# Refining a minibinder against an ESAT-6-like protein

Target, an ESAT-6-like protein from Actinomyces graevenitzii: MIISANIDELESNSARASRLCGSIRADAQALDSALKALQSSWKGQAATQAAACEHEWAQAQNQVNTCLEHISLALGNAATTYSSTEAQVRSQFVMR

Starting binder, 64 residues: MSEEDERERREREEKKAALEALAERVMERFEELRKMGPLSKDDDKKLRNIVKFLEALIEAARDL

A model of the two together, with the target as the first chain:
Amino acid sequence: MIISANIDELESNSARASRLCGSIRADAQALDSALKALQSSWKGQAATQAAACEHEWAQAQNQVNTCLEHISLALGNAATTYSSTEAQVRSQFVMR
Amino acid sequence: MSEEDERERREREEKKAALEALAERVMERFEELRKMGPLSKDDDKKLRNIVKFLEALIEAARDL
């Protein structure tokens, strides 16, 4: 009796993680656009502070994207590693 | 005390509220991602630092 439900569950979590990462990237871009809109609506020192915040957020988005890519790969690799290890163990023994 | 000045003030407050709501949604999504699996210490720390940055951003926007 061999059940592959665990492998499917790991891949489902990876797919969910990938979609969540995509949603975060989209919202992060929207946040940058909102900061730019504040710059154009505000005057003087407030506009300068909004621009500084936007600049810092734009740089942080690079770190966010790198972090999300790493997390997506790590979750996908864990699913792949589980599948490979499980197959190797089963091929060495007859388990019924 | 013109109507144009009051309209501009209201528009700025609406944009600040929209920015806050968007930043809060991003923070909630990061927390959802943290729940999906055990992250490495480095990844978890990076996410916490990003959330702290977003919190500081909201506070700075309120002060503007």

The site is a long, mostly helical surface. Target I24, L31, L35, L38, W57, V64 and I71 provide nonpolar surface, with loop residue W42 at one end, N13 and H70 toward the other, and acidic D27 between. The binder covers it with two helices joined by a loop.

All structures and outcomes here are computed predictions, untested by experiment. Each mutant is compared with the working design, the best one so far.

## 1. M36E + D43T + L64N

Between M36E + D43T + L64N and the starting binder, the predicted binding advantage goes to the starting binder. Originally, M36 meets target N13, R16 and A17, D43 hydrogen-bonds to target H70, and L64 touches target W42 and Q49. The mutant cannot be placed reliably, so its contacts offer no explanation.

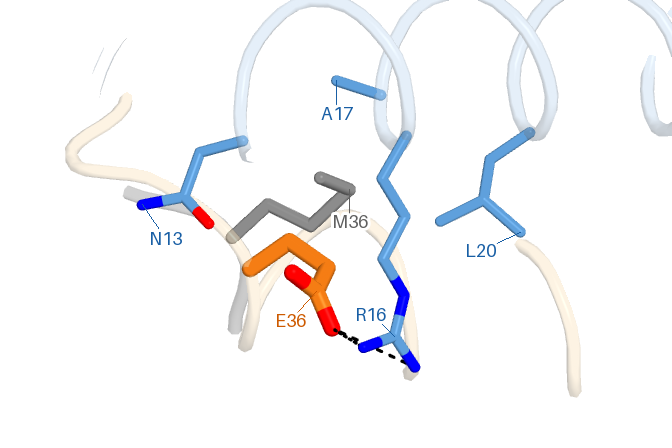
M36E near target N13, R16 and A17, with the old side chain gray, the new orange and target residues blue. In every panel, a dashed line is a polar contact in that particular model; the text goes by what most predictions agree on, which may be fewer bonds.

## 2. L22I

Judged against the working design, the L22I mutant's predicted hold is firmer. In the binder's first helix, either side chain rests against target D27, A30 and L31. Isoleucine's branching may fit better, and binder M36 also gains a backbone hydrogen bond to target N13. L22I is kept.

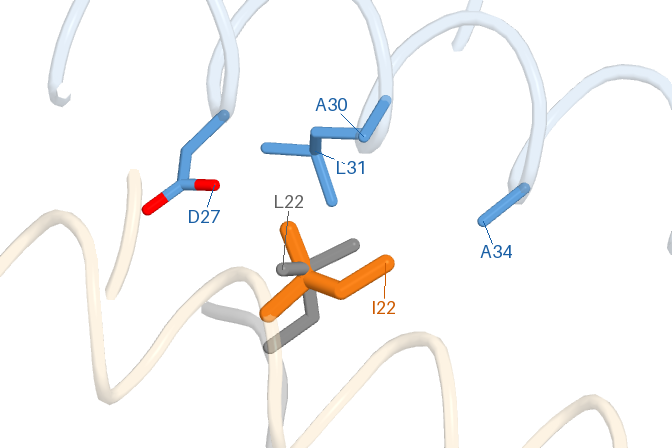
L22I beside target D27, A30, L31 and A34.

## 3. R29K + P38V

If R29K + P38V is made, binding is likely to be far better. Lysine preserves arginine's salt bridge to target D27 and hydrogen bond to target S23. In the binder's loop, valine reaches target I71, where proline had no lasting partner. That added nonpolar contact may help, although neither replacement is tested alone. Both are kept.

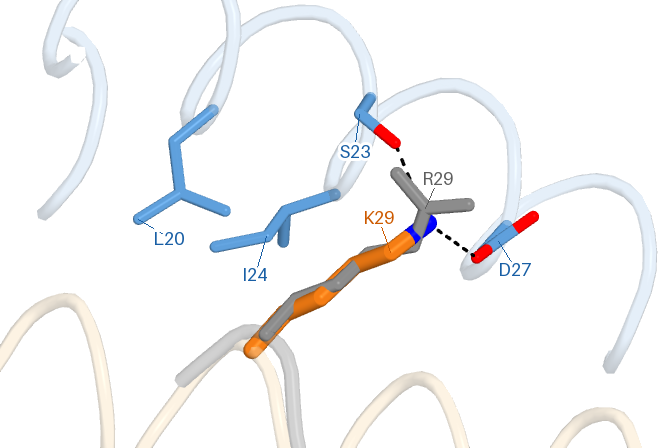
R29K beside target L20, S23, I24 and D27.

## 4. L19V + L54F

L19V + L54F likely disfavors complex formation. Valine still meets target L31, A34 and L35, while phenylalanine, in the second helix, touches target L31 as well as W57. Elsewhere, binder V38 loses target I71 and binder K46 loses target C67, suggesting a shifted fit. Neither replacement is kept.

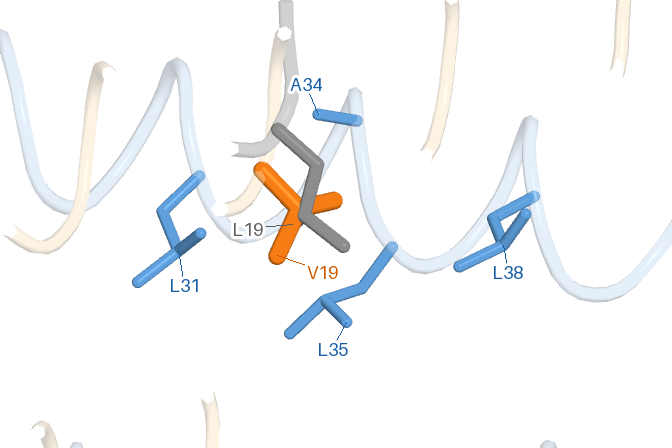
L19V beside target L31, A34, L35 and L38.

## 5. I50F

The I50F mutant's engagement with the target likely fades. The second-helix ring retains target W57 and A60 and adds target V64, while binder K16 loses target W42. These mixed changes do not clearly explain the decline. Isoleucine stays.

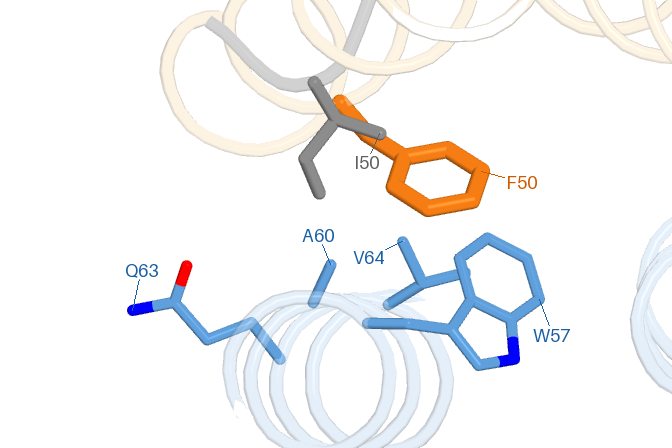
I50F among target W57, A60, Q63 and V64.

## 6. K29P + D43S

Between K29P + D43S and the working design, the latter has a large predicted advantage and stays. No reliable bound arrangement emerges. Proline removes the charge that paired with target D27 and probably distorts the first helix, while serine may be too short to reach target H70.

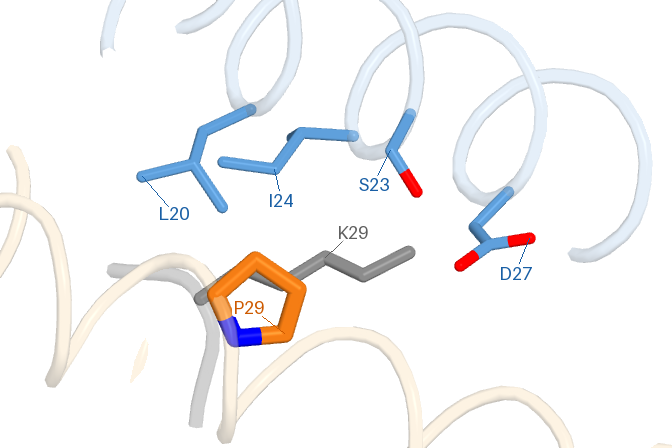
K29P near target L20, S23, I24 and D27.

## 7. L19F + V26A + F53Y

With L19F + V26A + F53Y, the modelled hold is far looser than the working design's. Binder F19 adds target L38, but A26 only grazes target D27, and Y53 trades target W57 for A60. Binder L33 and V38 both lose target I71. The lost packing plausibly outweighs the gains, and the mutant is dropped.

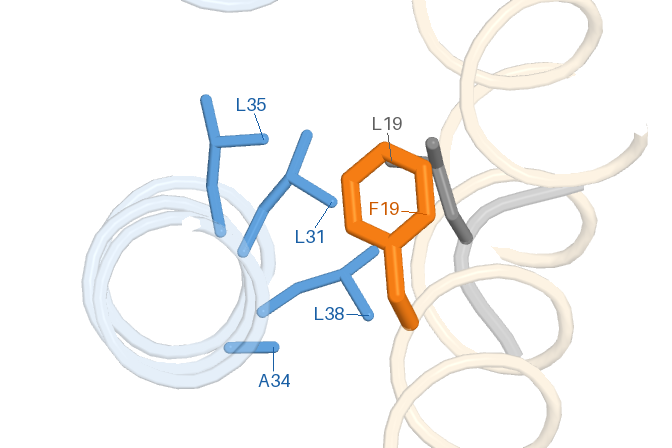
L19F beside target L31, A34, L35 and L38.

## 8. L19V + V26L

If L19V + V26L is made, binding is likely to be better. Binder V26 touched only target D27, whereas the longer leucine also reaches target I24, A28, L31 and W57. The smaller V19 gives up target L31. Leucine filling this nonpolar patch is a plausible cause, though its effect is not isolated. Both replacements carry forward.

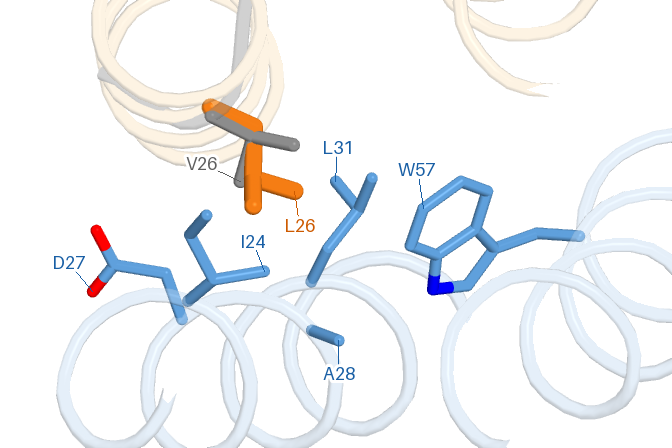
V26L among target I24, D27, A28, L31 and W57.

## 9. D43Q + E59A

D43Q + E59A likely disfavors complex formation. Glutamine, early in the second helix, stays against target C67 but loses aspartate's hydrogen bond to target H70. Binder position 59 has no persistent target contact either way, so the lost bond is the more evident suspect. Neither replacement is kept.

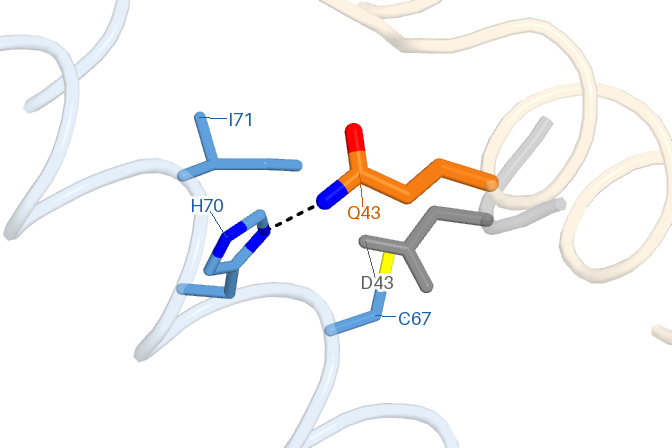
D43Q beside target C67, H70 and I71.

## 10. I50F + A60K

With I50F + A60K, engagement likely remains steady. Binder F50 leaves target W57 and lies against target Q63, V64 and C67. Unlike alanine, binder K60 reaches target C53 and forms a salt bridge with target E56. Binder L33 and V38 lose target I71, perhaps cancelling the gains. The working design stands.

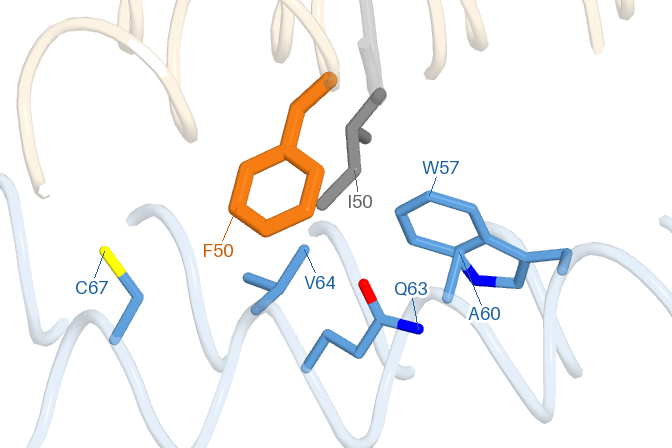
I50F among target W57, A60, Q63, V64 and C67.

## 11. M36L + K46E

M36L + K46E versus the working design is a predicted tie in binding. Leucine keeps target A17 but loses R16, while glutamate touches target Q63 in addition to C67. These small changes may offset each other or matter little. Neither is adopted.

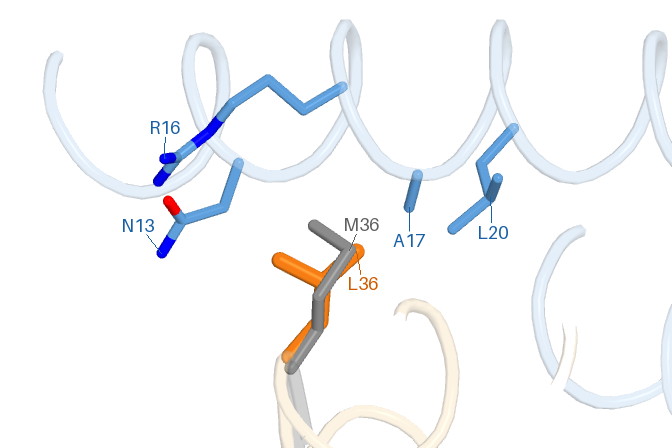
M36L beside target N13, R16, A17 and L20.

## 12. E8P + R10Q + D43Q

Judged against the working design, E8P + R10Q + D43Q has a looser predicted hold. Binder positions 8 and 10 make no lasting target contact, though proline could unsettle their helix. Q43 again loses the hydrogen bond to target H70, which strengthens the inference that this bond matters. The mutant is dropped.

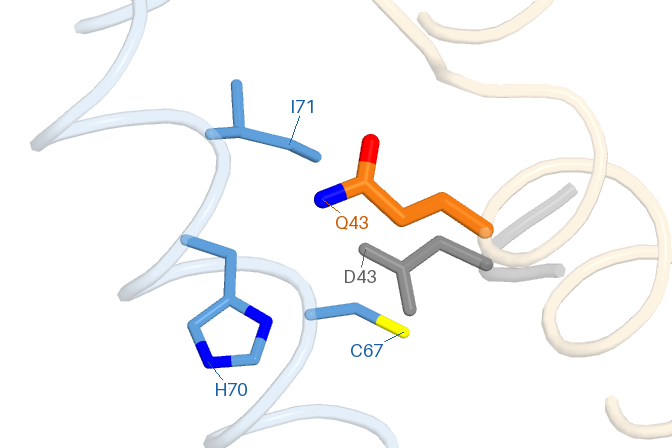
D43Q near target C67, H70 and I71.

## 13. I50F

I50F alone, now on the design carrying V19 and L26, likely disfavors complex formation. The ring exchanges target W57 for Q63 and C67, while binder L33 loses target I24 and binder V38 loses target I71. Comparison with mutant 10 suggests that A60K compensated there. Isoleucine stays.

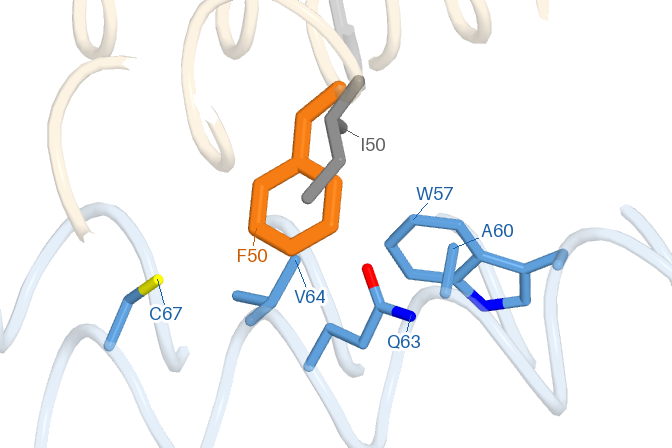
I50F beside target W57, Q63, V64 and C67.

## 14. F30M + L47F

The F30M + L47F mutant's engagement likely remains steady. Methionine keeps target I24 but loses V64, and binder position 47 touches target C67 with either side chain. Added bulk on one helix may balance reduced bulk on the other. The working design is unchanged.

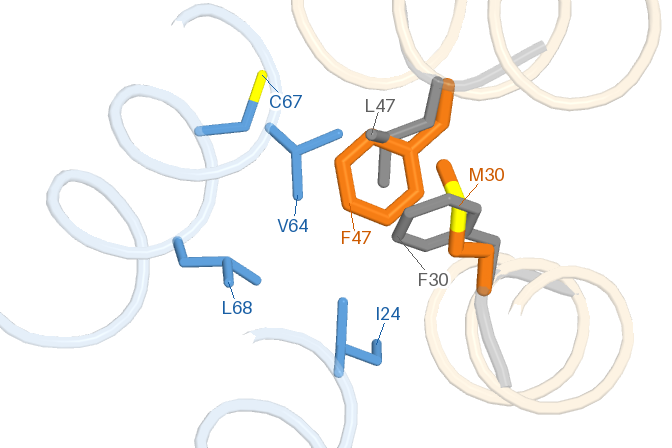
F30M + L47F near target I24, V64, C67 and L68.

## 15. M36L + I50F + A61V

With M36L + I50F + A61V, engagement likely intensifies. Binder L36 retains target R16 and A17 and adds N13, including a backbone hydrogen bond. Binder F50 meets target Q63, V64 and C67, and V61 reaches target L38, which alanine did not.

Since I50F alone ranks worse and M36L with K46E only ties, the gain may come from V61 or from the combination. All three carry forward.

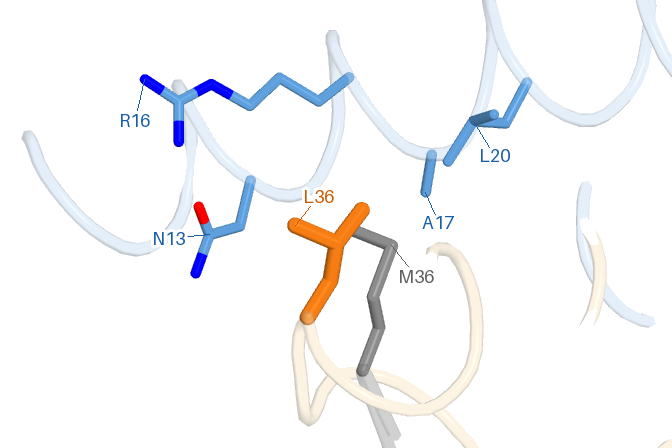
M36L near target N13, R16, A17 and L20.

## 16. L26R + L54V

Between L26R + L54V and the working design, predicted binding strongly favors the working design, which stays. Arginine hydrogen-bonds to target Q61 and the target I24 backbone but gives up target L31 and W57. The shorter V54 only brushes that tryptophan. Placing a charge in this nonpolar patch while thinning its packing is probably costly.

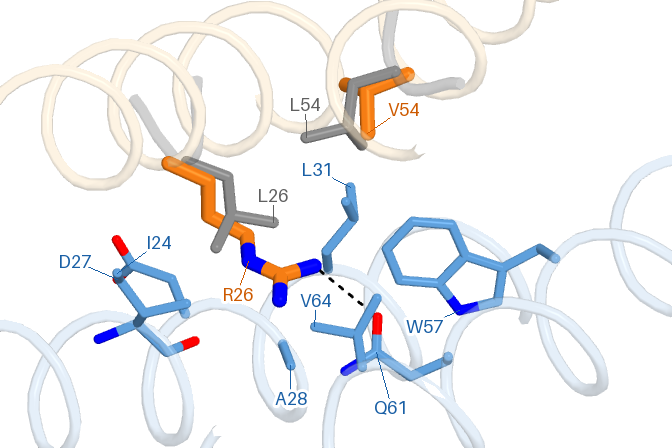
L26R + L54V among target I24, D27, L31, W57 and Q61.

## 17. R12E + F30T + V61L

With R12E + F30T + V61L, the expected hold is looser than the working design's. Glutamate replaces arginine's packing against target S41 and W42 with a hydrogen bond to W42. Threonine loses target V64 and scarcely reaches I24, while leucine only skims target L38 and W42. Poorer packing at any of the three could be responsible, and none is kept.

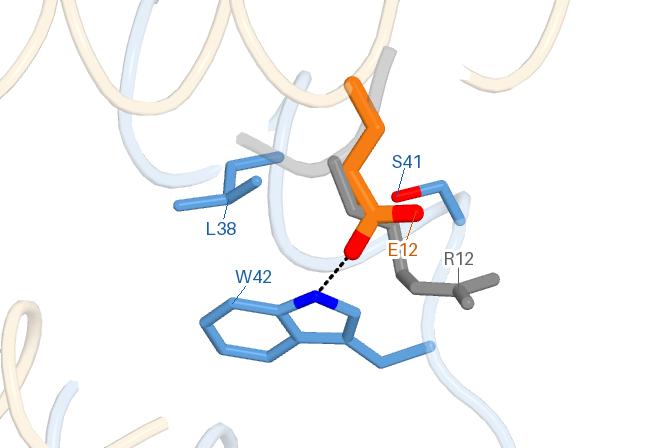
R12E beside target L38, S41 and W42.

## 18. V19M + F53A

If V19M + F53A is made, binding is likely to be poorer. Methionine adds target L31, but alanine loses the ring's contacts with target E56, W57 and A60. The missing aromatic surface probably outweighs methionine's gain. The mutant is dropped.

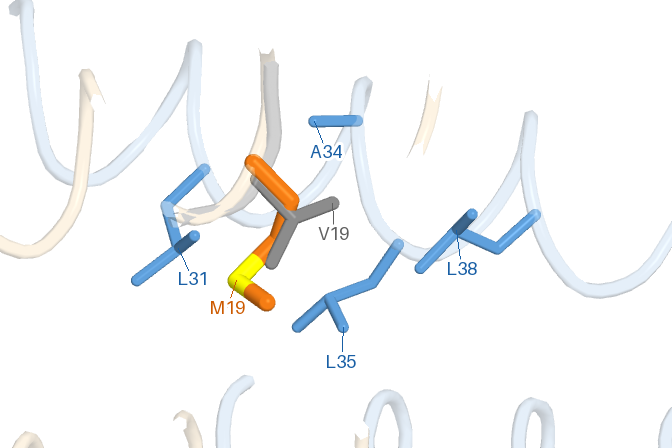
V19M beside target L31, A34, L35 and L38.

## What the target wants from a binder

The overall best is mutant 15, which carries L19V + L22I + V26L + R29K + M36L + P38V + I50F + A61V and is predicted to bind far better than the start.

Final sequence: MSEEDERERREREEKKAAVEAIAERLMEKFEELRKLGVLSKDDDKKLRNFVKFLEALIEAVRDL

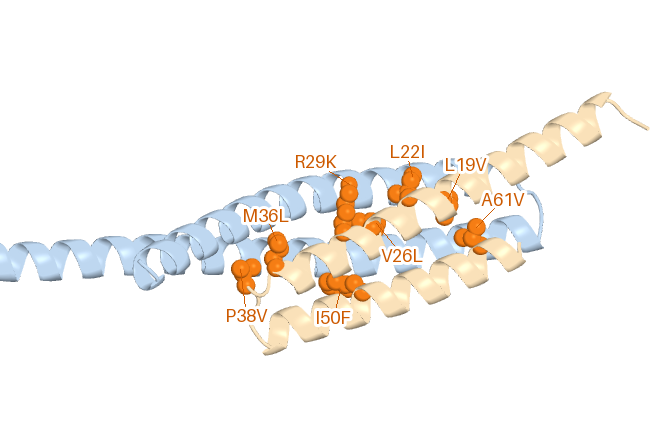
The final complex, with the target pale blue, the binder pale orange and side chains that differ from the start as orange spheres.

The predictions favor a closely fitted nonpolar center. Binder I22 and L26 cover target L31, L26 and F30 meet target I24, and L26, F53 and L54 surround target W57. Compact valines at binder positions 19 and 61 meet target L38, while binder R12, K16 and L64 lie against target W42. At the other end, binder L36 and V38 supply aliphatic contacts around target N13. Phenylalanine at binder position 50 is favored only alongside M36L + A61V.

The favored polar contacts are positive side chains at binder positions 25 and 29 for target D27, lysine at 15 for target S41, and aspartate at 43 for target H70.

The predictions argue against proline in the first helix, arginine or alanine at binder position 26, small side chains at 30, 53 and 54, and replacing binder D43. Each of these warnings comes from mutants with several replacements, so individual blame remains an inference.